Biochemist: A lone phenylalanine sits on a helix at the binding site of our target, a PqqD family protein from Myxococcia. The binder is a nanobody.

The target sequence is: MSSLKQNSSVHFRNFDEHLILLDPNNALLHQLNEVGARIWELCDGQHTANEIANTLAQEYDVSVEQAREDLEQFTTQLKAKNLVTVGSSATT

The starting nanobody is: QVQLVESGGGLVQPGGRLRLSCAASGFPVSRHDMQWYRQSPGTERELVAAIRGRSGSTDYGDSVKGRFTISRDNAKTTVYLEMNSLKPEDTATYYCSADVDGFIYWGRGTQVTVSS

Modelled complex:
């Protein structure tokens, strides 16, 4: 299972109850909603996608299947925007 | 790429009507929550109307309830705000926003001025 980790070049701040990501490569700001901000916090290199989905399902009182779908949609965007890296200690 | 472009603002007399449009691209409006906000100089931005993506249910700010209607046209990927019985207090810049896959996007706004 791979884990997602915030790209170390991306800075972030809370502003008016929203999380804003600063992407220095594109000089762009990305505003995250509440669930997006929570997923971002969990992208610490220590959680698998399944672990994140289970956490979201518990915190937002939704099915694990719905949480997994929402997570995949968001993380696809994070990867496409180069805001996270995919890391794992690969072993054969 | 997600883009939101508002149009339809202008000058109108008290009691008049306007319809604002928010042309959306890069996502299906039928699946994502969308909102109209407004802001006058020196005030905080205020929620005017919201439409939930999948259910289509709507919600309104107290000051506009009964006068404004949010709607959408999924084929045109556009969200509308019908404004009736306009008052000088409705004068503001109106912004469209969308919640897309964990991100919040905003349009640049369209000005509505209600004056005799």
């Amino acid at each position: 299972m791979s884990s997602l980790k915030q790209n170390s070049s991306v800075h972030f701040r809370n502003f008016d109850e929203h999380l804003i990501l600063l992407d220095p490569n594109n000089a762009l700001l990305h505003q995250l909603n509440e669930v997006g901000a929570r997923i971002w916090e969990l992208c610490d290199g220590q959680h698998t996608a399944n672990e994140i989905a289970n956490t979201l399902a518990q915190e937002y009182d939704v099915s694990v299947e719905q949480a997994r779908e929402d997570l995949e949609q968001f993380t696809t965007q994070l990867k496409a925007k180069n805001l996270v890296t995919v890391g794992s200690s690969a072993t054969t | 790429q997600v883009q939101l472009v508002e149009s339809g603002g202008g000058l109108v007399q008290p009691g008049g009507r306007l319809r604002l449009s928010c042309a959306a691209s890069g996502f299906p409006v039928s699946r994502h929550d969308m909102q109209w906000y407004r802001q006058s100089p020196g005030t905080e931005r205020e929620l005017v109307a919201a439409i939930r993506g999948r259910s289509g249910s709507t919600d309104y700010g107290d000051s506009v309830k009964g006068r404004f209607t949010i709607s959408r046209d999924n084929a045109k990927t556009t969200v509308y705000l019908e404004m009736n019985s306009l008052k000088p207090e409705d004068t503001a810049t109106y912004y469209c926003s969308a919640d897309v896959d964990g991100f919040i996007y905003w349009g640049r706004g369209t000005q509505v001025t209600v004056s005799s």

How do they meet?

Structural biologist: Mainly through the binder's CDR3 loop. Numbering runs sequentially along each chain, without an antibody scheme. Binder F103 rests against that phenylalanine, target F74, and against target H30, L32, Q77, K81 and L83. Binder G102 and I104 form backbone hydrogen bonds with target N33 and Q31, respectively. Every structure and effect on binding here comes from computation, not experiment.

Biochemist: Judge the F103W+I104V variant: does binding to the target drop?

Structural biologist: Yes, it is predicted to drop. Tryptophan enlarges the binder's ring, while valine shortens a side chain touching target H18, Q31, L32 and N33. No reliable pose emerges, so contacts can't explain the decline. The starting sequence remains our working design.

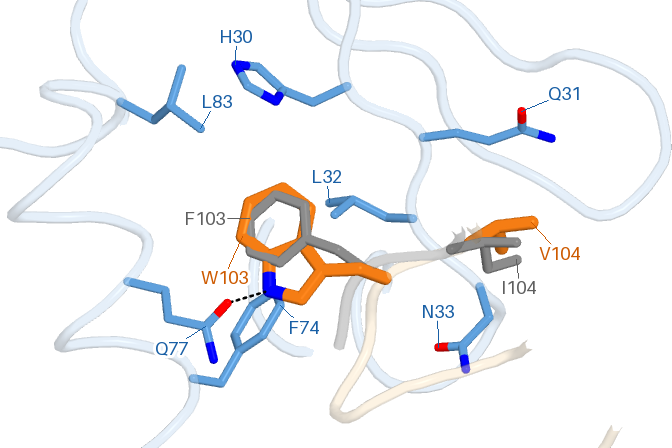
F103W+I104V near target Q31, L32 and F74, with old side chains gray, new ones orange and target residues blue. Dashes in these pictures mark polar contacts in a single prediction; a bond that most other predictions lack is treated as absent in the text.

Biochemist: Could D99E+F103V+Y105F weaken the interaction?

Structural biologist: Yes, it is expected to weaken it greatly. Binder D99 and Y105 only graze the target, whereas F103 covers a broad patch that valine may be too small to fill. That is an inference, since the variant can't be placed confidently.

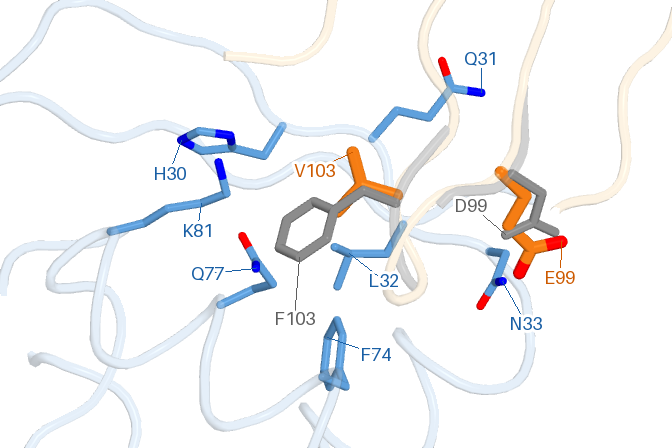
F103V and D99E, overlaid on the earlier pose, near target L32, N33 and F74.

Biochemist: Does D101H+G102R+I104P weaken the interaction?

Structural biologist: Yes, predicted binding is weaker, with an uncertain pose. Binder D101 originally touches target Q73. Proline lacks an amide hydrogen and could disrupt I104's backbone pairing with target Q31, though the bulky arginine might also interfere.

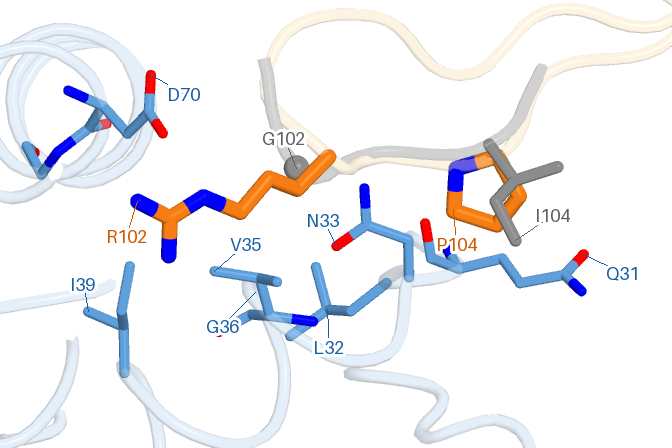
I104P and G102R, overlaid on the earlier pose, near target Q31, N33 and D70.

Biochemist: With G102Y+F103W+I104V, would the binder hold on more firmly?

Structural biologist: Yes, more firmly in the model, and this becomes the working design. Binder Y102 keeps the backbone bond to target N33 and adds packing against V35, G36, I39, D70 and F74. Binder W103 additionally reaches target L78 and hydrogen-bonds to Q77. Binder V104 loses target L32, and binder D101 trades target Q73 for a backbone bond to N33. Since F103W+I104V alone fares worse, G102Y makes the difference, probably by covering surface that glycine leaves bare.

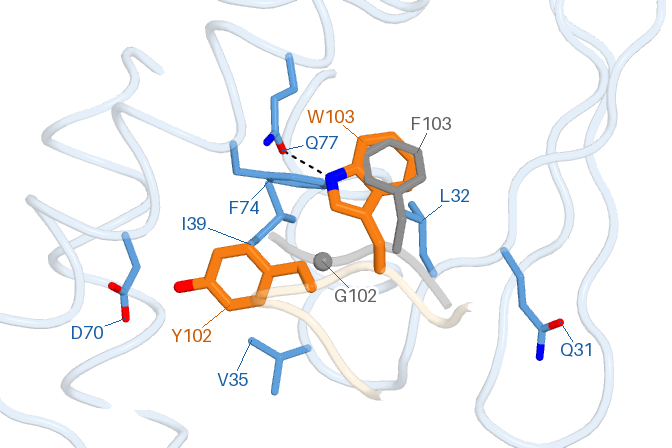
F103W and G102Y among target V35, I39, D70, F74 and Q77.

Biochemist: Is binding lost with D99L+Y102A?

Structural biologist: Yes, predicted binding declines steeply, and the pose is unresolved. Alanine probably can't replace the ring lying across target V35, I39 and F74, although losing the binder's aspartate near target N33 may contribute.

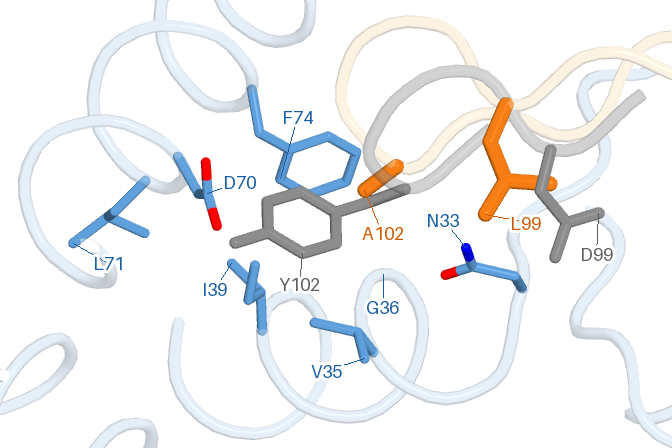
Y102A and D99L near target N33, V35, I39 and F74.

Biochemist: Judge Y102P+W103F: does binding drop?

Structural biologist: Yes, it is expected to drop sharply. Proline removes the tyrosine ring and constrains the backbone that pairs with target N33, while phenylalanine lacks the ring nitrogen tryptophan can offer target Q77. Without a dependable structure, both remain suspects.

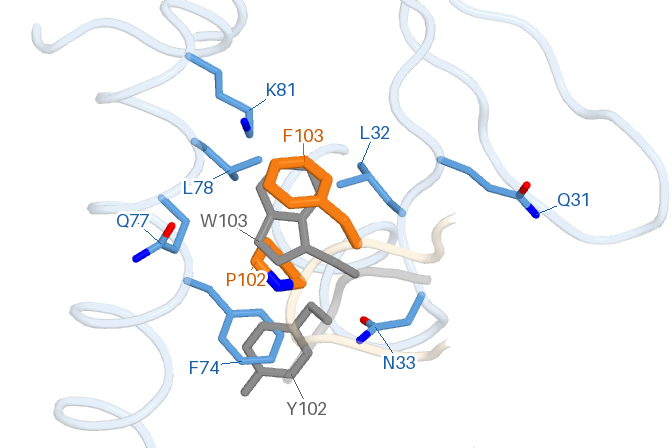
W103F and Y102P near target N33, F74, Q77 and L78.

Biochemist: Could Y102G+W103F+V104L weaken the interaction?

Structural biologist: Yes, severely, according to the prediction. This restores the starting loop except for leucine at binder position 104. Its placement is uncertain, but it presumably surrenders the packing gained with the two larger side chains.

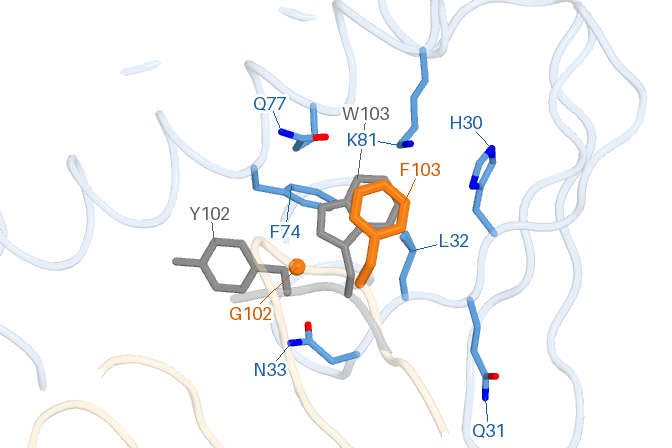
W103F and Y102G near target L32, N33, F74 and Q77.

Biochemist: Does D101Y+Y102H weaken the interaction?

Structural biologist: No, the modelled interaction tightens greatly, making this the working design. Binder Y101 gives up aspartate's backbone bond to target N33 and lies against D70 and Q73. Binder H102 keeps its own backbone bond and touches target N33, V35, G36 and F74.

Elsewhere, binder R31 gains a salt bridge to target E69, and binder R54 and D99 hydrogen-bond to target Q66 and N33, respectively, though W103 loses its bond to target Q77. Removing a negative charge near an acidic helix plausibly helps, but neither mutation is tested alone.

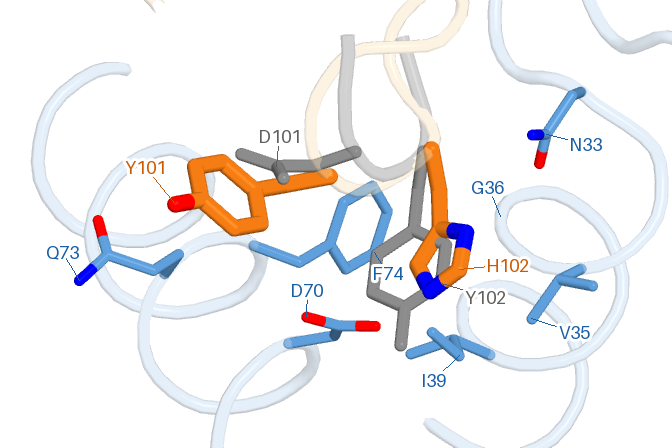
Y102H and D101Y beside target N33, V35, D70, Q73 and F74.

Biochemist: Would R31S+Y101F give a firmer hold?

Structural biologist: No, the computed hold is less firm. Binder F101 adds contacts with target F74 and Q77, but serine loses R31's salt bridges to target E69 and D70, and binder R54's hydrogen bond disappears. The extra packing apparently doesn't compensate.

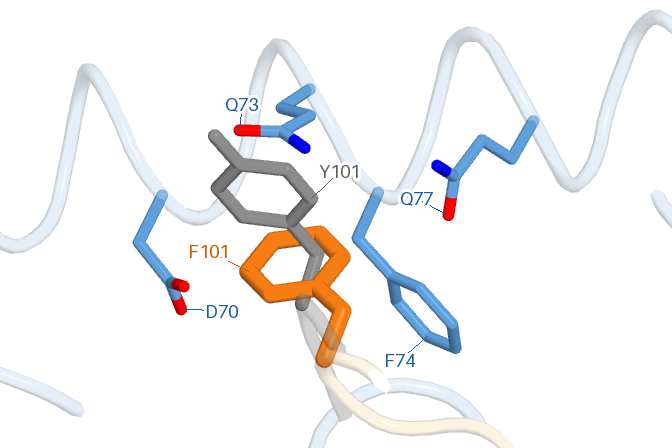
Y101F beside target D70, Q73, F74 and Q77.

Biochemist: Is binding lost with R31N+R54H?

Structural biologist: Yes, it declines in the prediction. The binder's arginines, in CDR1 and CDR2, reach target E69, D70 and Q66, while neither replacement maintains a contact. Arginine's reach and positive charge seem suited to this acidic stretch.

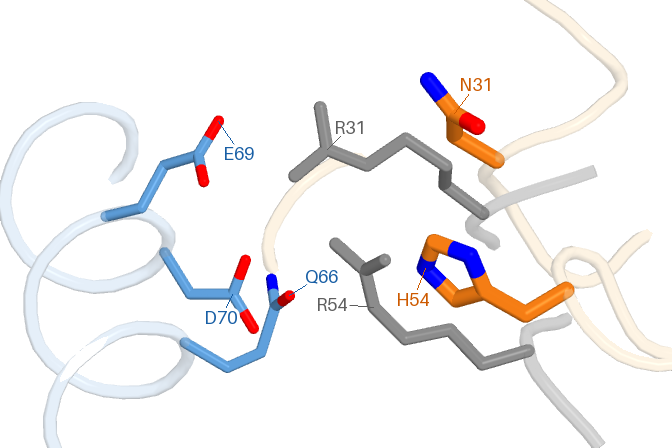
R54H and R31N with target Q66, E69 and D70.

Biochemist: Judge Y101H+H102T: does binding drop?

Structural biologist: Yes, modelled binding drops a great deal. The ring against target D70 and Q73 shrinks, and the one against target V35, G36 and F74 vanishes. Lost packing is a reasonable guess, with no trustworthy pose to confirm it.

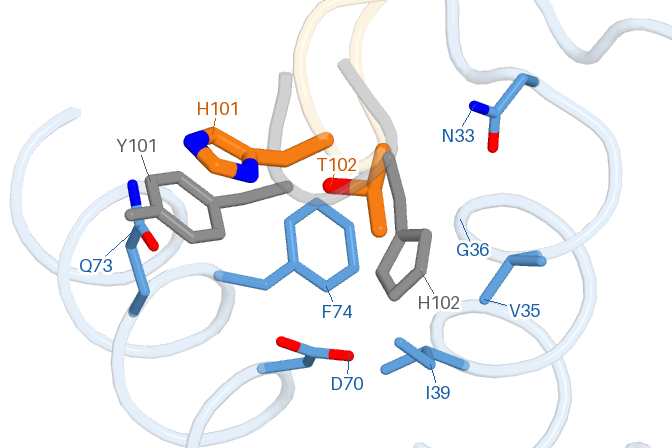
H102T and Y101H near target V35, D70, Q73 and F74.

Biochemist: Could R31D+R54S+Y105F weaken the interaction?

Structural biologist: Yes, it is predicted to weaken it. Both arginines' contacts disappear, and aspartate may be repelled by target E69 and D70. Binder position 105 makes no lasting contact either way. Binder H102 takes over target D70 from Y101, and W103 regains its bond to target Q77, but that seems insufficient.

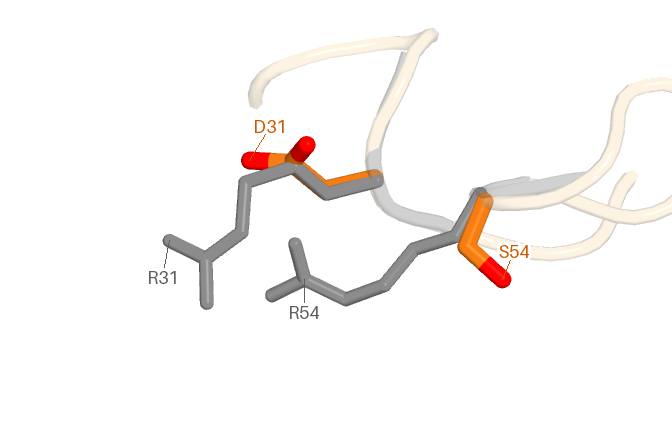
R31D and R54S, with the old binder overlaid on the new pose and no target residue close enough to draw.

Biochemist: Does R31M+D99G weaken the interaction?

Structural biologist: Yes, the modelled interaction is much weaker, and the arrangement is unclear. Methionine is long but uncharged, so it can't form salt bridges with target E69 and D70. Glycine removes the side chain bonded to target N33 and may loosen the binder's loop.

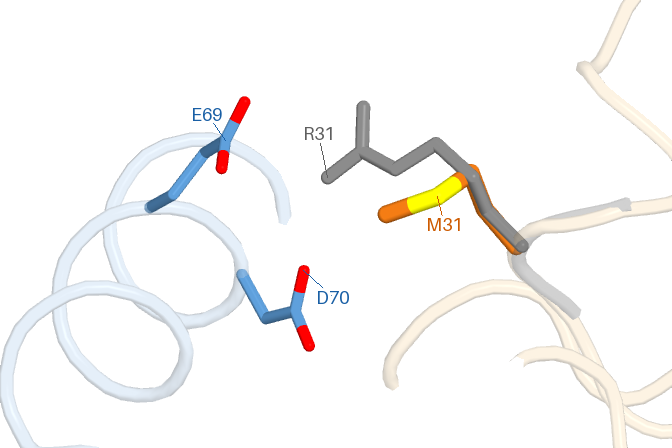
R31M, overlaid on the earlier pose, near target E69 and D70.

Biochemist: With R31Y+R54F+W103L, would the binder hold on more firmly?

Structural biologist: No, far less firmly in the prediction. Neither new aromatic residue keeps hold of the helix the arginines reach. Binder L103 retains only target L32 and Q77, giving up H30, F74, L78, K81 and L83. Both the lost charges and the poorly covered patch probably matter.

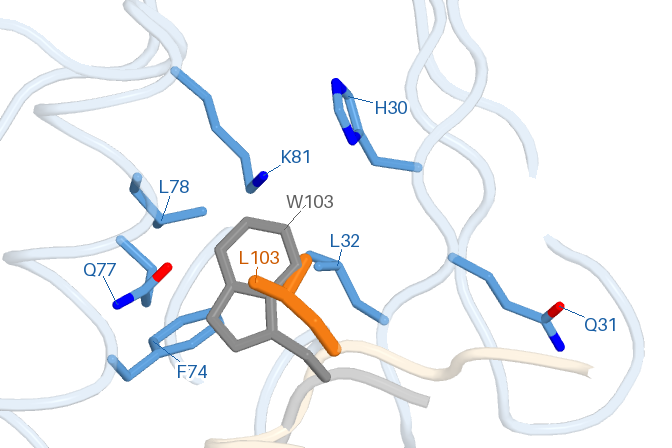
W103L among target H30, L32, F74, Q77, L78 and K81.

Biochemist: Is binding lost with R31L+D99N+W103L?

Structural biologist: Yes, computed binding declines heavily. Binder L31 makes no salt bridges, and N99 merely brushes target N33, where aspartate forms a hydrogen bond. Binder L103 reaches target L32, F74 and Q77, again covering less than tryptophan. Hydrophobic character alone seems inadequate there, though the three effects can't be separated.

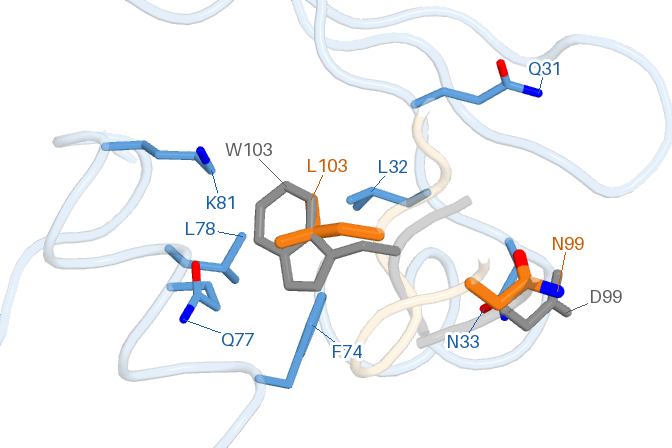
W103L and D99N near target L32, N33, F74 and Q77.

Biochemist: Judge R31N+V104Q: does binding drop?

Structural biologist: Yes, a large drop is expected. Binder Q104 keeps the backbone bond to target Q31 and adds a hydrogen bond to H18, but loses valine's packing against Q31, L32 and N33. Binder R31's salt bridges, R54's hydrogen bond and Y101's contact with target D70 also go. The new polar bond looks like a poor exchange.

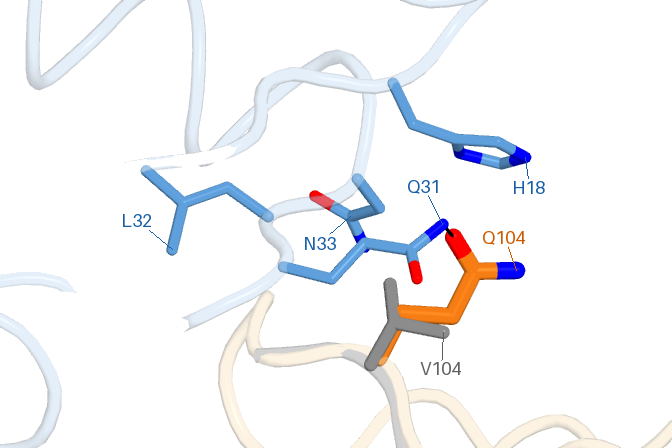
V104Q beside target H18, Q31, L32 and N33.

Biochemist: Could R31N+H102L+W103H weaken the interaction?

Structural biologist: Yes, it is predicted to weaken it drastically. The charge facing target E69 and D70 disappears, a branched side chain replaces the flat ring beside target G36, and a smaller, more polar ring replaces tryptophan. Any could hurt, and no convincing pose tells us which.

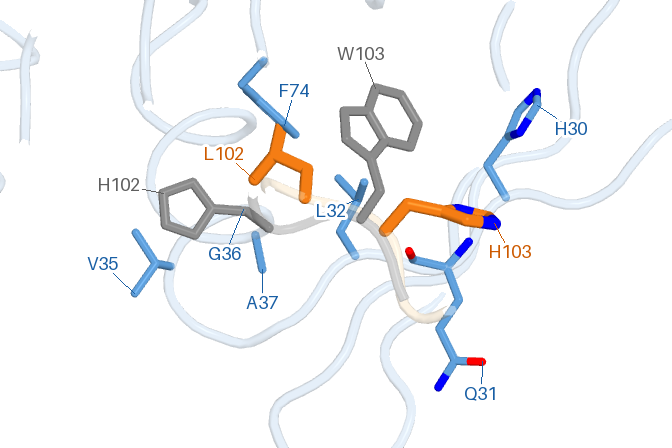
H102L and W103H, overlaid on the earlier pose, near target L32, V35, G36 and F74.

Biochemist: Does R31K+R54K+V104S weaken the interaction?

Structural biologist: Yes, the computed interaction is far weaker, with no settled pose. Lysine preserves charge but lacks arginine's forked hydrogen-bonding tip, while serine offers little to pack against target H18 and L32. Keeping the positive charges is evidently not enough in this combination.

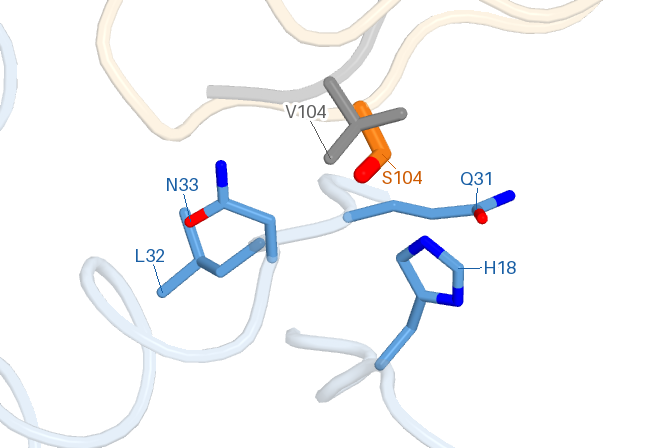
V104S near target H18, Q31, L32 and N33.

Biochemist: Would D99L+Y101F give a firmer hold?

Structural biologist: No, a much looser one is predicted. Binder L99 touches target N33 but loses the hydrogen bond. Binder F101 again adds target F74 and Q77, yet binder R31 loses its bridge to target E69, and R54 its bond to target Q66. The aspartate, the tyrosine hydroxyl or both may help position the binder so those arginines can reach.

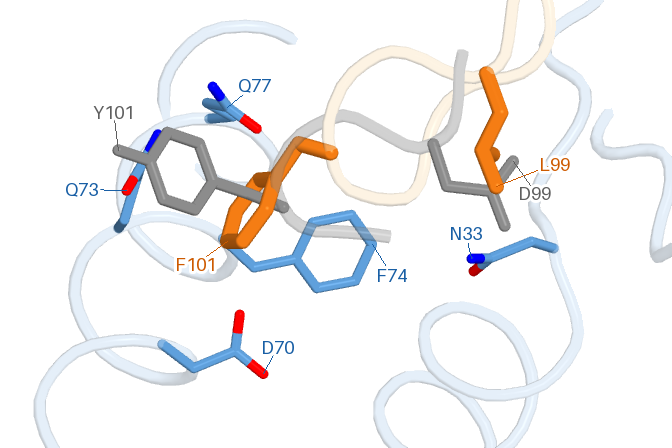
Y101F and D99L beside target N33, D70, Q73, F74 and Q77.

Biochemist: Which design comes out best overall?

Structural biologist: The one carrying D101Y+G102H+F103W+I104V relative to the start. Its predicted binding is far stronger than the starting nanobody's, with moderate confidence in the interface.

Its sequence is: QVQLVESGGGLVQPGGRLRLSCAASGFPVSRHDMQWYRQSPGTERELVAAIRGRSGSTDYGDSVKGRFTISRDNAKTTVYLEMNSLKPEDTATYYCSADVYHWVYWGRGTQVTVSS

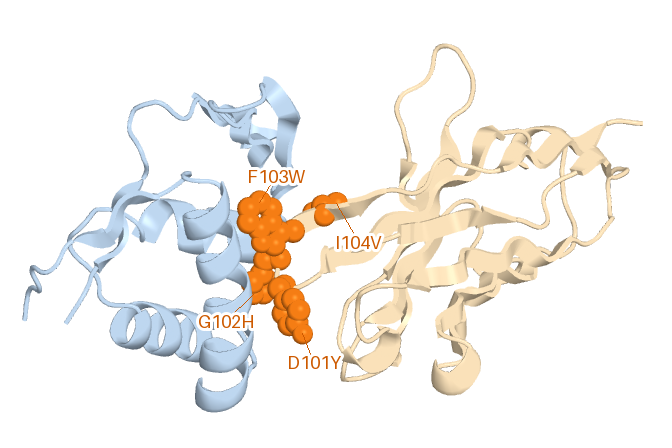
The whole final complex, with the target pale blue, the binder pale orange and side chains that differ from the start as orange spheres.

Biochemist: So what does this target want from a binder?

Structural biologist: The predictions favor three consecutive rings in the binder's CDR3: tyrosine at 101 against target D70 and Q73, histidine at 102 over target V35, G36 and F74, and tryptophan at 103 across the patch around target L32, F74 and L78. A compact hydrophobic residue such as valine suits binder position 104 in that setting, with the backbones of 102 and 104 bonded to target N33 and Q31.

Around that core, they favor binder D99 for target N33, and binder R31 and R54 for the helix bearing target Q66, E69 and D70. They disfavor replacing those arginines, shrinking the rings of this design, putting proline where the backbones pair, or making position 104 polar. Because every variant combines mutations, these preferences are best read as belonging to the combination.